# Fitting a nanobody to a bacterial DNA-binding protein

A phenylalanine sits on a helix near the end of this target, a bacterial DNA-binding protein or one domain of it. Around its ring lie short strands, loops and a terminal arginine, and a nanobody reaches this patch with all three binding loops (CDRs). Every structure and outcome here is a prediction, drawn from computer models of the interface rather than from measurement.

Target: MTLPLRPKTIGVMGSGKQPWPELAVPLGRALALAGFHLLTGGGQGAMTSVSEAFCAVPQRIGRSIGIVPTEAVGGMDDGDDGQTGVPATFRAMPGYPNPFVEVPILSPLPRHLPDAPPGTLSRNHINVLSSDAIVALPGNHGTRNEVGLAVHYGKPVILFGESEHFADMPASLVRTVSLDTVMDFVRTVR

Starting nanobody: QVQLVESGGGLVQAGDSLRLSCAASGRTFSDYAMGWFRQALGKEREFVAVISYNGRLTYYTDSVKGRFTISRDNAKNTVYLQMNSLKPEDTAVYYCARARREGSVHNLAEESFAYWGQGTQVTVSS

Structure prediction before any mutation:
Amino acid sequence: MTLPLRPKTIGVMGSGKQPWPELAVPLGRALALAGFHLLTGGGQGAMTSVSEAFCAVPQRIGRSIGIVPTEAVGGMDDGDDGQTGVPATFRAMPGYPNPFVEVPILSPLPRHLPDAPPGTLSRNHINVLSSDAIVALPGNHGTRNEVGLAVHYGKPVILFGESEHFADMPASLVRTVSLDTVMDFVRTVR
Amino acid sequence: QVQLVESGGGLVQAGDSLRLSCAASGRTFSDYAMGWFRQALGKEREFVAVISYNGRLTYYTDSVKGRFTISRDNAKNTVYLQMNSLKPEDTAVYYCARARREGSVHNLAEESFAYWGQGTQVTVSS
Repeated sequence: MTLPLRPKTIGVMGSGKQPWPELAVPLGRALALAGFHLLTGGGQGAMTSVSEAFCAVPQRIGRSIGIVPTEAVGGMDDGDDGQTGVPATFRAMPGYPNPFVEVPILSPLPRHLPDAPPGTLSRNHINVLSSDAIVALPGNHGTRNEVGLAVHYGKPVILFGESEHFADMPASLVRTVSLDTVMDFVRTVR
Repeated sequence: QVQLVESGGGLVQAGDSLRLSCAASGRTFSDYAMGWFRQALGKEREFVAVISYNGRLTYYTDSVKGRFTISRDNAKNTVYLQMNSLKPEDTAVYYCARARREGSVHNLAEESFAYWGQGTQVTVSS
């Protein structure tokens, strides 16, 4: 083989508050065993649960990647002080990344806000575009936004959990409670 | 350019079976998911079944689960829909479709499919 194969990156989107261990833990372990990279938003809840389970697998070839939201710190807006001011910089927001993000990627794009104008770029665009396929766990408005972006950009996405948790998602999207179905989905994505 | 030609439609009685076939042109058939949609008179076209490029994943609309089976033969560039225990509500024009993207299909909306056959009529009398 003249070039090494690159592991595919599987984005896992979900609640930043609820851990969903019955879904997230088996998923994280299965992705690690299958040799994928894991990508999350680096937050708490389900993102921590899936990342922790992923990282617990020994000798995996994939890494836990987090697209970390940032906040601007320092810097001066105005003319007189601009000559002596420190340029604004960005640092991870409090609570990010969770301890199981091995590769933090700092995003200067804003977090998704529910009231932002349509088409406003956010950190979620990076999450979605950087994923080869997406597994959505039960979540809130942030997860809904990421799924909507996946549909918009034609990124493969499957909904993992009971259908009732996805009632506000497009009816045409595939839903499953079967980890085997999720794993077959991610393995067939090209 | 891809051409899809459906066959096997007809008039049958409730409880009967039919097998639809869809022959696809081109050498890339084995790279793409294939699906069946149907459109009853006066209704929007709706998803029926899809099969991944390698045949390992299938999805069905709820009303046909357990009665319909999608399959494919990549050597013959053909996808099939075996329709058992047919009901009058299965009456529709059935369309074969090829996915826009290689691999499997995760969004079962019409927009995920780029090429469509002309359709074959299935009529189920009571």

Residues are numbered sequentially along each chain, not by an antibody scheme. Each variant makes one swap in the nanobody and is compared with the parent sequence, the best design up to that point.

## 1. R101D

R101, in CDR3, hydrogen-bonds to the backbone of the target's G154. Aspartate is predicted to bind far worse, with no reliable docking at all. A short, negative side chain may be unwelcome near a backbone carbonyl.

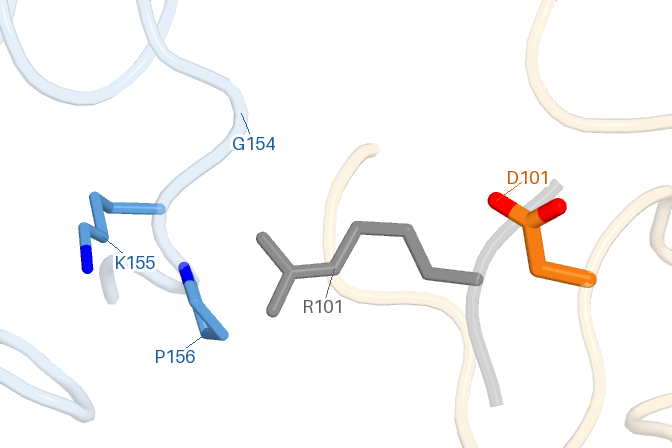
R101D near the target's G154, K155 and P156, with the old side chain gray, the new one orange and target residues blue. Throughout, dashed lines are the polar contacts of just the one model drawn; the text follows the consensus of the predictions, so the two can differ.

## 2. Y59F

Y59, in CDR2, rests against the target's V174 and T181. Removing its hydroxyl is expected to help, and Y59F enters the parent sequence. The ring keeps the same neighbors, so this spot probably prefers a purely nonpolar group.

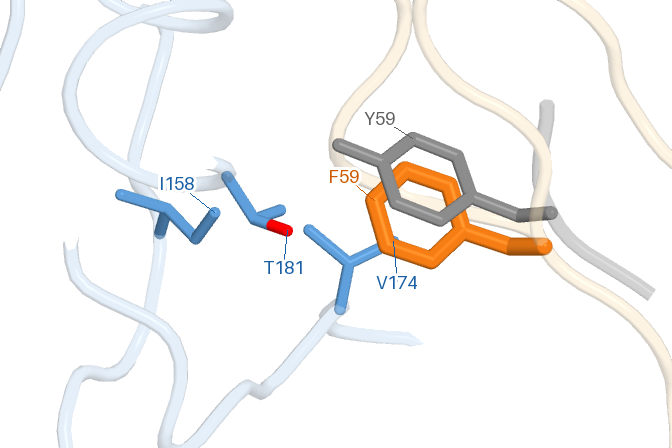
Y59F beside the target's I158, V174 and T181.

## 3. L57T

L57, also in CDR2, lies against D184 and F185 on the target's helix. Threonine is predicted to bind worse. It reaches only T181, while the nanobody's D31 and Y53 lose the target's R190 and F59 loses T181. It may be too short to stand in for leucine.

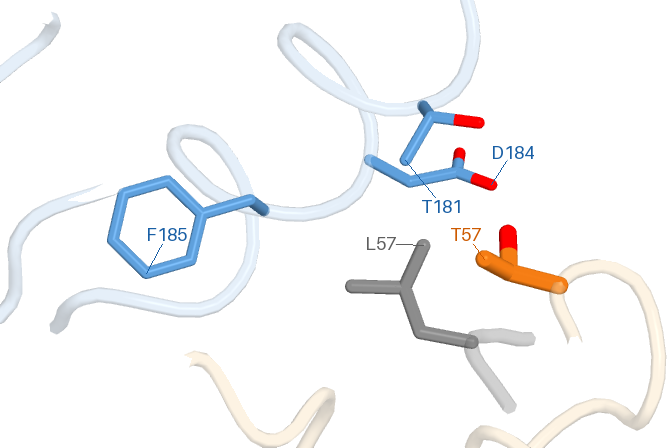
L57T with the target's T181, D184 and F185.

## 4. L108F

In CDR3, L108 pairs backbone to backbone with the target's S172 and touches S172 and V174. Phenylalanine is expected to hurt badly. The model finds no convincing placement, perhaps because the ring is too bulky here.

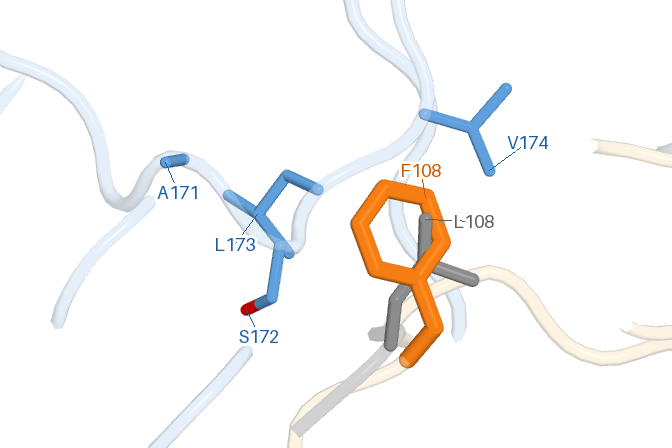
L108F next to target residues A171 through V174.

## 5. R101Q

In the current parent sequence, R101 simply leans on the target's G154. Glutamine leaves predicted binding about the same and is not kept. It only grazes G154, which suggests that the positive charge is dispensable and that aspartate brought a problem of its own.

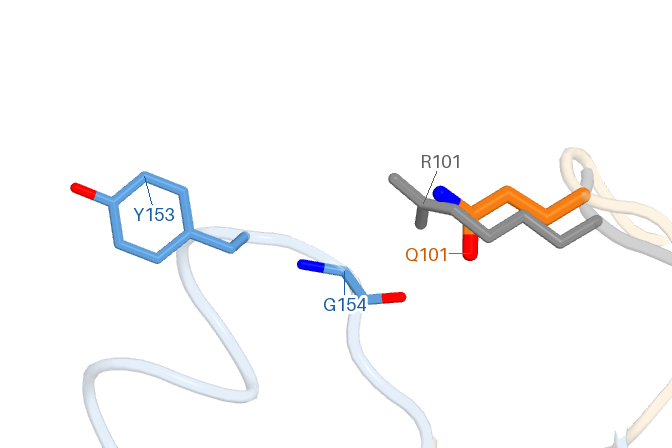
R101Q near the target's Y153 and G154.

## 6. H106F

H106, in CDR3, touches the target's P156, V157 and F185, hydrogen-bonds to the K155 backbone, and pairs its own backbone with V174. Phenylalanine is predicted to bind better and is carried forward.

The new ring meets I158, V174 and F185, and the backbone pairing survives. Its fit among hydrophobic residues seems to outweigh losing the K155 bond, D31's salt bridge to the target's R190, and Y53's contacts with T188 and R190.

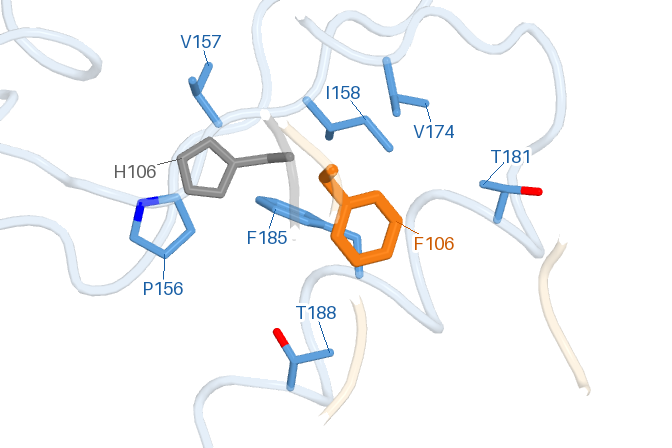
H106F among target residues including I158, V174 and F185.

## 7. F106N

This variant replaces the ring that lies against the target's I158, V174 and F185 with a small amide. It is expected to hurt. N106 touches P156, V157 and F185, keeps the V174 pairing and hydrogen-bonds to the V157 backbone, and the D31 salt bridge returns. Those polar bonds apparently cannot replace a broad nonpolar surface.

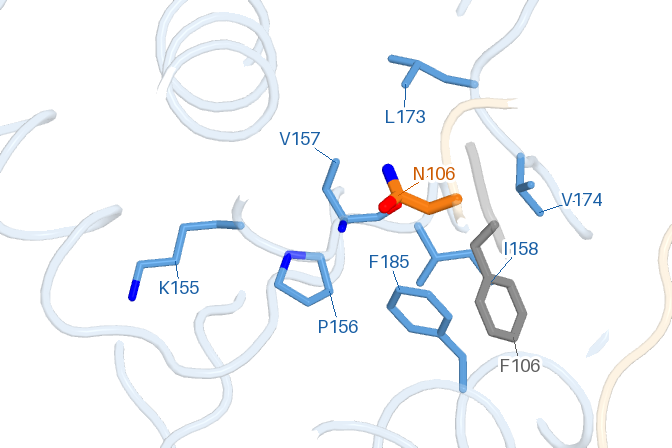
F106N with target residues including P156, V157 and F185.

## 8. L57Y

L57 now only brushes the target's T181 and D184. With tyrosine there, the nanobody is predicted to bind much worse. Y57 presses on both and hydrogen-bonds to D184, but in CDR3, F106 loses its backbone bond to the target's V174 and N107 leaves L173. The larger ring may pry that loop out of place.

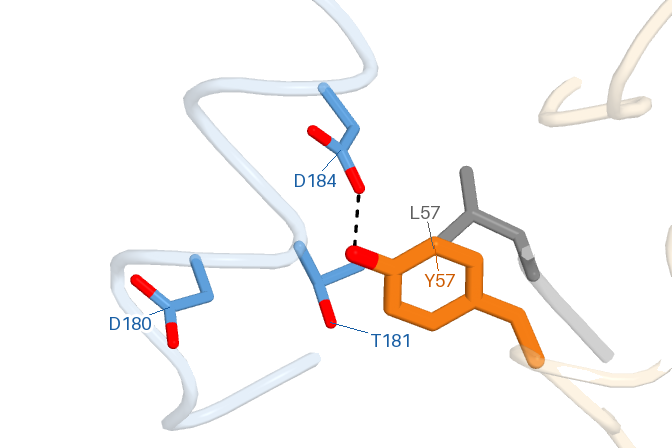
L57Y beside the target's D180, T181 and D184.

## 9. L108F

This swap returns on a parent sequence that now carries F106, with L108 still bonded to the target's S172 backbone and touching V174. It is again expected to hurt severely. F108 keeps the bond and touches S172 and V174, and the nanobody's S104 gains a hydrogen bond to T188. These contacts do not explain the drop, though crowding remains plausible.

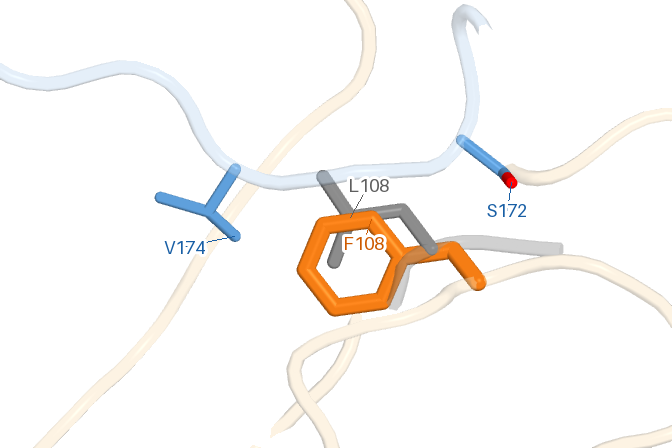
L108F against the target's S172 and V174.

## 10. S104V

S104, in CDR3, has no lasting contact with the target in this parent sequence. Valine is predicted to bind far better and is adopted. It nestles against the target's P156, F185 and V189, likely covering a hydrophobic patch that serine left unused.

The nanobody also shifts position, which may contribute. D31 regains its salt bridge to the target's R190, Y53 lies against T188 and hydrogen-bonds to its backbone, and F106 moves off I158 and the V174 side chain.

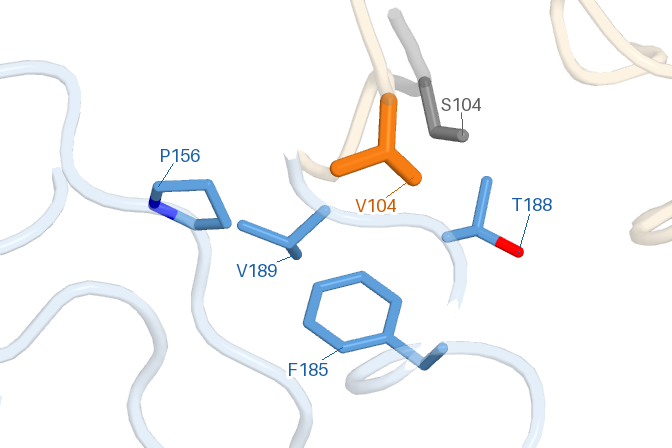
S104V with the target's P156, F185, T188 and V189, the old binder overlaid on the new pose.

## 11. V104L

Leucine lengthens the side chain that touches the target's P156, F185 and V189. Predicted binding hardly changes, so valine stays. L104 keeps F185 and trades the others for T188, suggesting that nonpolar character matters more here than exact shape.

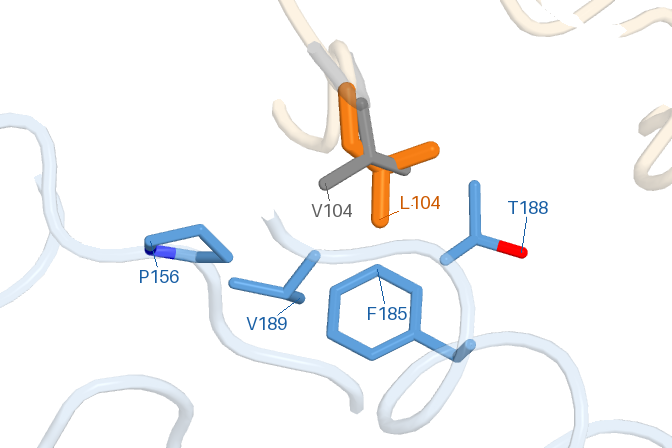
V104L among the target's P156, F185, T188 and V189.

## 12. F106H

Since the shift, F106 contacts the target's V151, G154 through V157, and F185, still pairing backbones with V174. Going back to histidine is expected to hurt. H106 restores the bond to the K155 backbone but loses V151 and G154. A smaller, more polar ring probably fills this space less well.

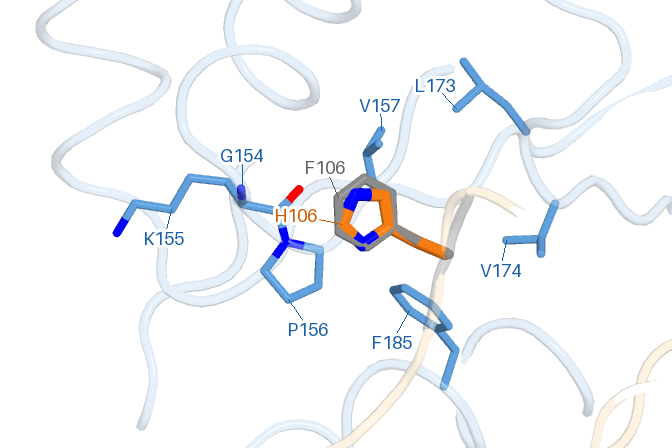
F106H with target residues including K155, P156, V157 and F185.

## 13. F106L

Leucine offers an aliphatic replacement for the same ring, which spans the target's V151 to F185. It is predicted to bind worse. L106 touches V157, I158, V174 and F185 but misses V151 and G154 through P156, and the nanobody's V104 trades V189 for T188. Hydrophobicity alone seems insufficient without the ring's size and flat shape.

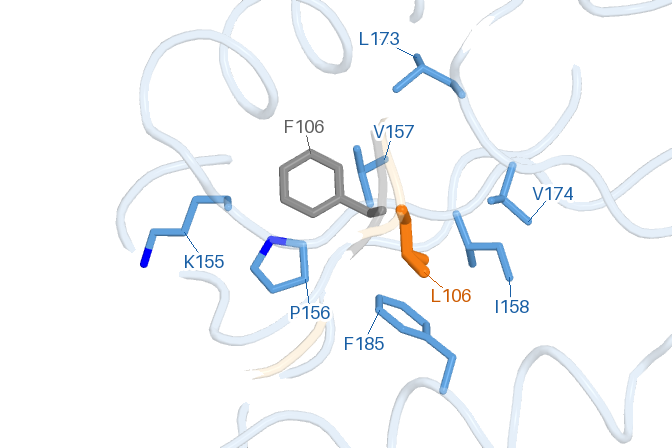
F106L with target residues including V157, I158, V174 and F185.

## 14. E102Y

E102, in CDR3, forms a salt bridge with the target's R190. Tyrosine is expected to hurt. It lies against the arginine and hydrogen-bonds to it, while V104 loses the target's P156. A neutral ring is probably a poorer partner for R190 than an opposite charge.

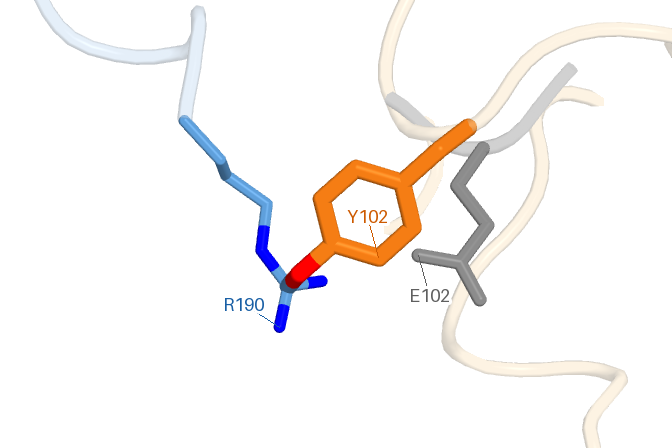
E102Y beside the target's R190.

## 15. D31E

D31, in CDR1, also forms a salt bridge with the target's R190. Glutamate makes no clear difference to predicted binding and is left out. E31 scarcely reaches the arginine, so this bridge may matter little, perhaps because E102 already supplies a negative charge.

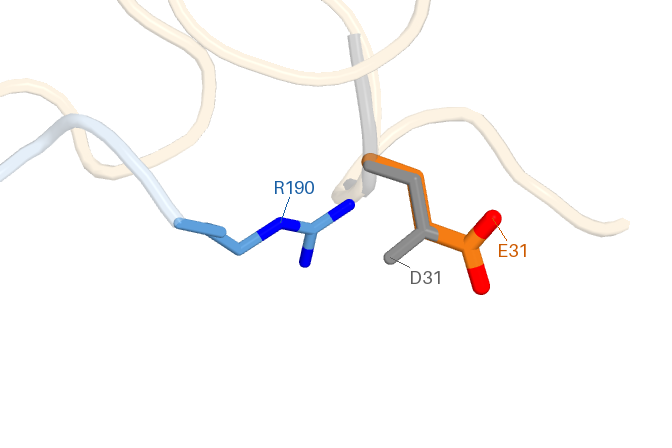
D31E beside the target's R190.

## 16. A109G

A109, in CDR3, only skims the target's S172. Glycine is predicted to bind about as well, and alanine stays. The contact remains faint, so the methyl group likely adds little.

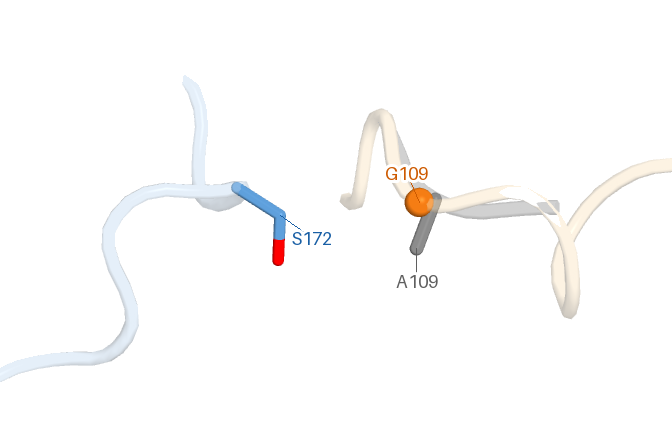
A109G near the target's S172.

## What this target wants

The best design comes from variant 10 and combines Y59F/S104V/H106F. It is predicted to bind far better than the start, with a confidently modelled interface.

Final nanobody: QVQLVESGGGLVQAGDSLRLSCAASGRTFSDYAMGWFRQALGKEREFVAVISYNGRLTFYTDSVKGRFTISRDNAKNTVYLQMNSLKPEDTAVYYCARARREGVVFNLAEESFAYWGQGTQVTVSS

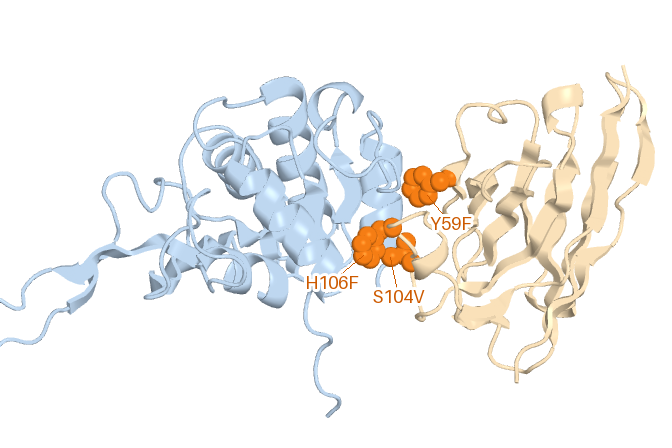
The final complex, with the target pale blue, the nanobody pale orange and the changed side chains as orange spheres.

Above all, the predictions favor nonpolar cover around the target's F185 and P156. In the nanobody, that means valine or leucine at 104 and phenylalanine at 106, where histidine, asparagine and leucine all fall short. Nearby, phenylalanine suits 59, against the target's V174 and T181.

Polar contacts frame this core. The nanobody's 106 and 108 pair backbones with the target's V174 and S172, N107 hydrogen-bonds to S172, and Y53 to the T188 backbone. Glutamate is favored over tyrosine at 102, facing R190, while 31 and 109 tolerate the conservative swaps tried.

The predictions favor keeping leucine at 57 and 108. They argue against an aromatic ring at either, threonine at 57 and aspartate at 101. An added hydrogen bond is no guarantee of progress: at 57 and 106, the side chains that form one are predicted to bind worse than nonpolar ones that fit.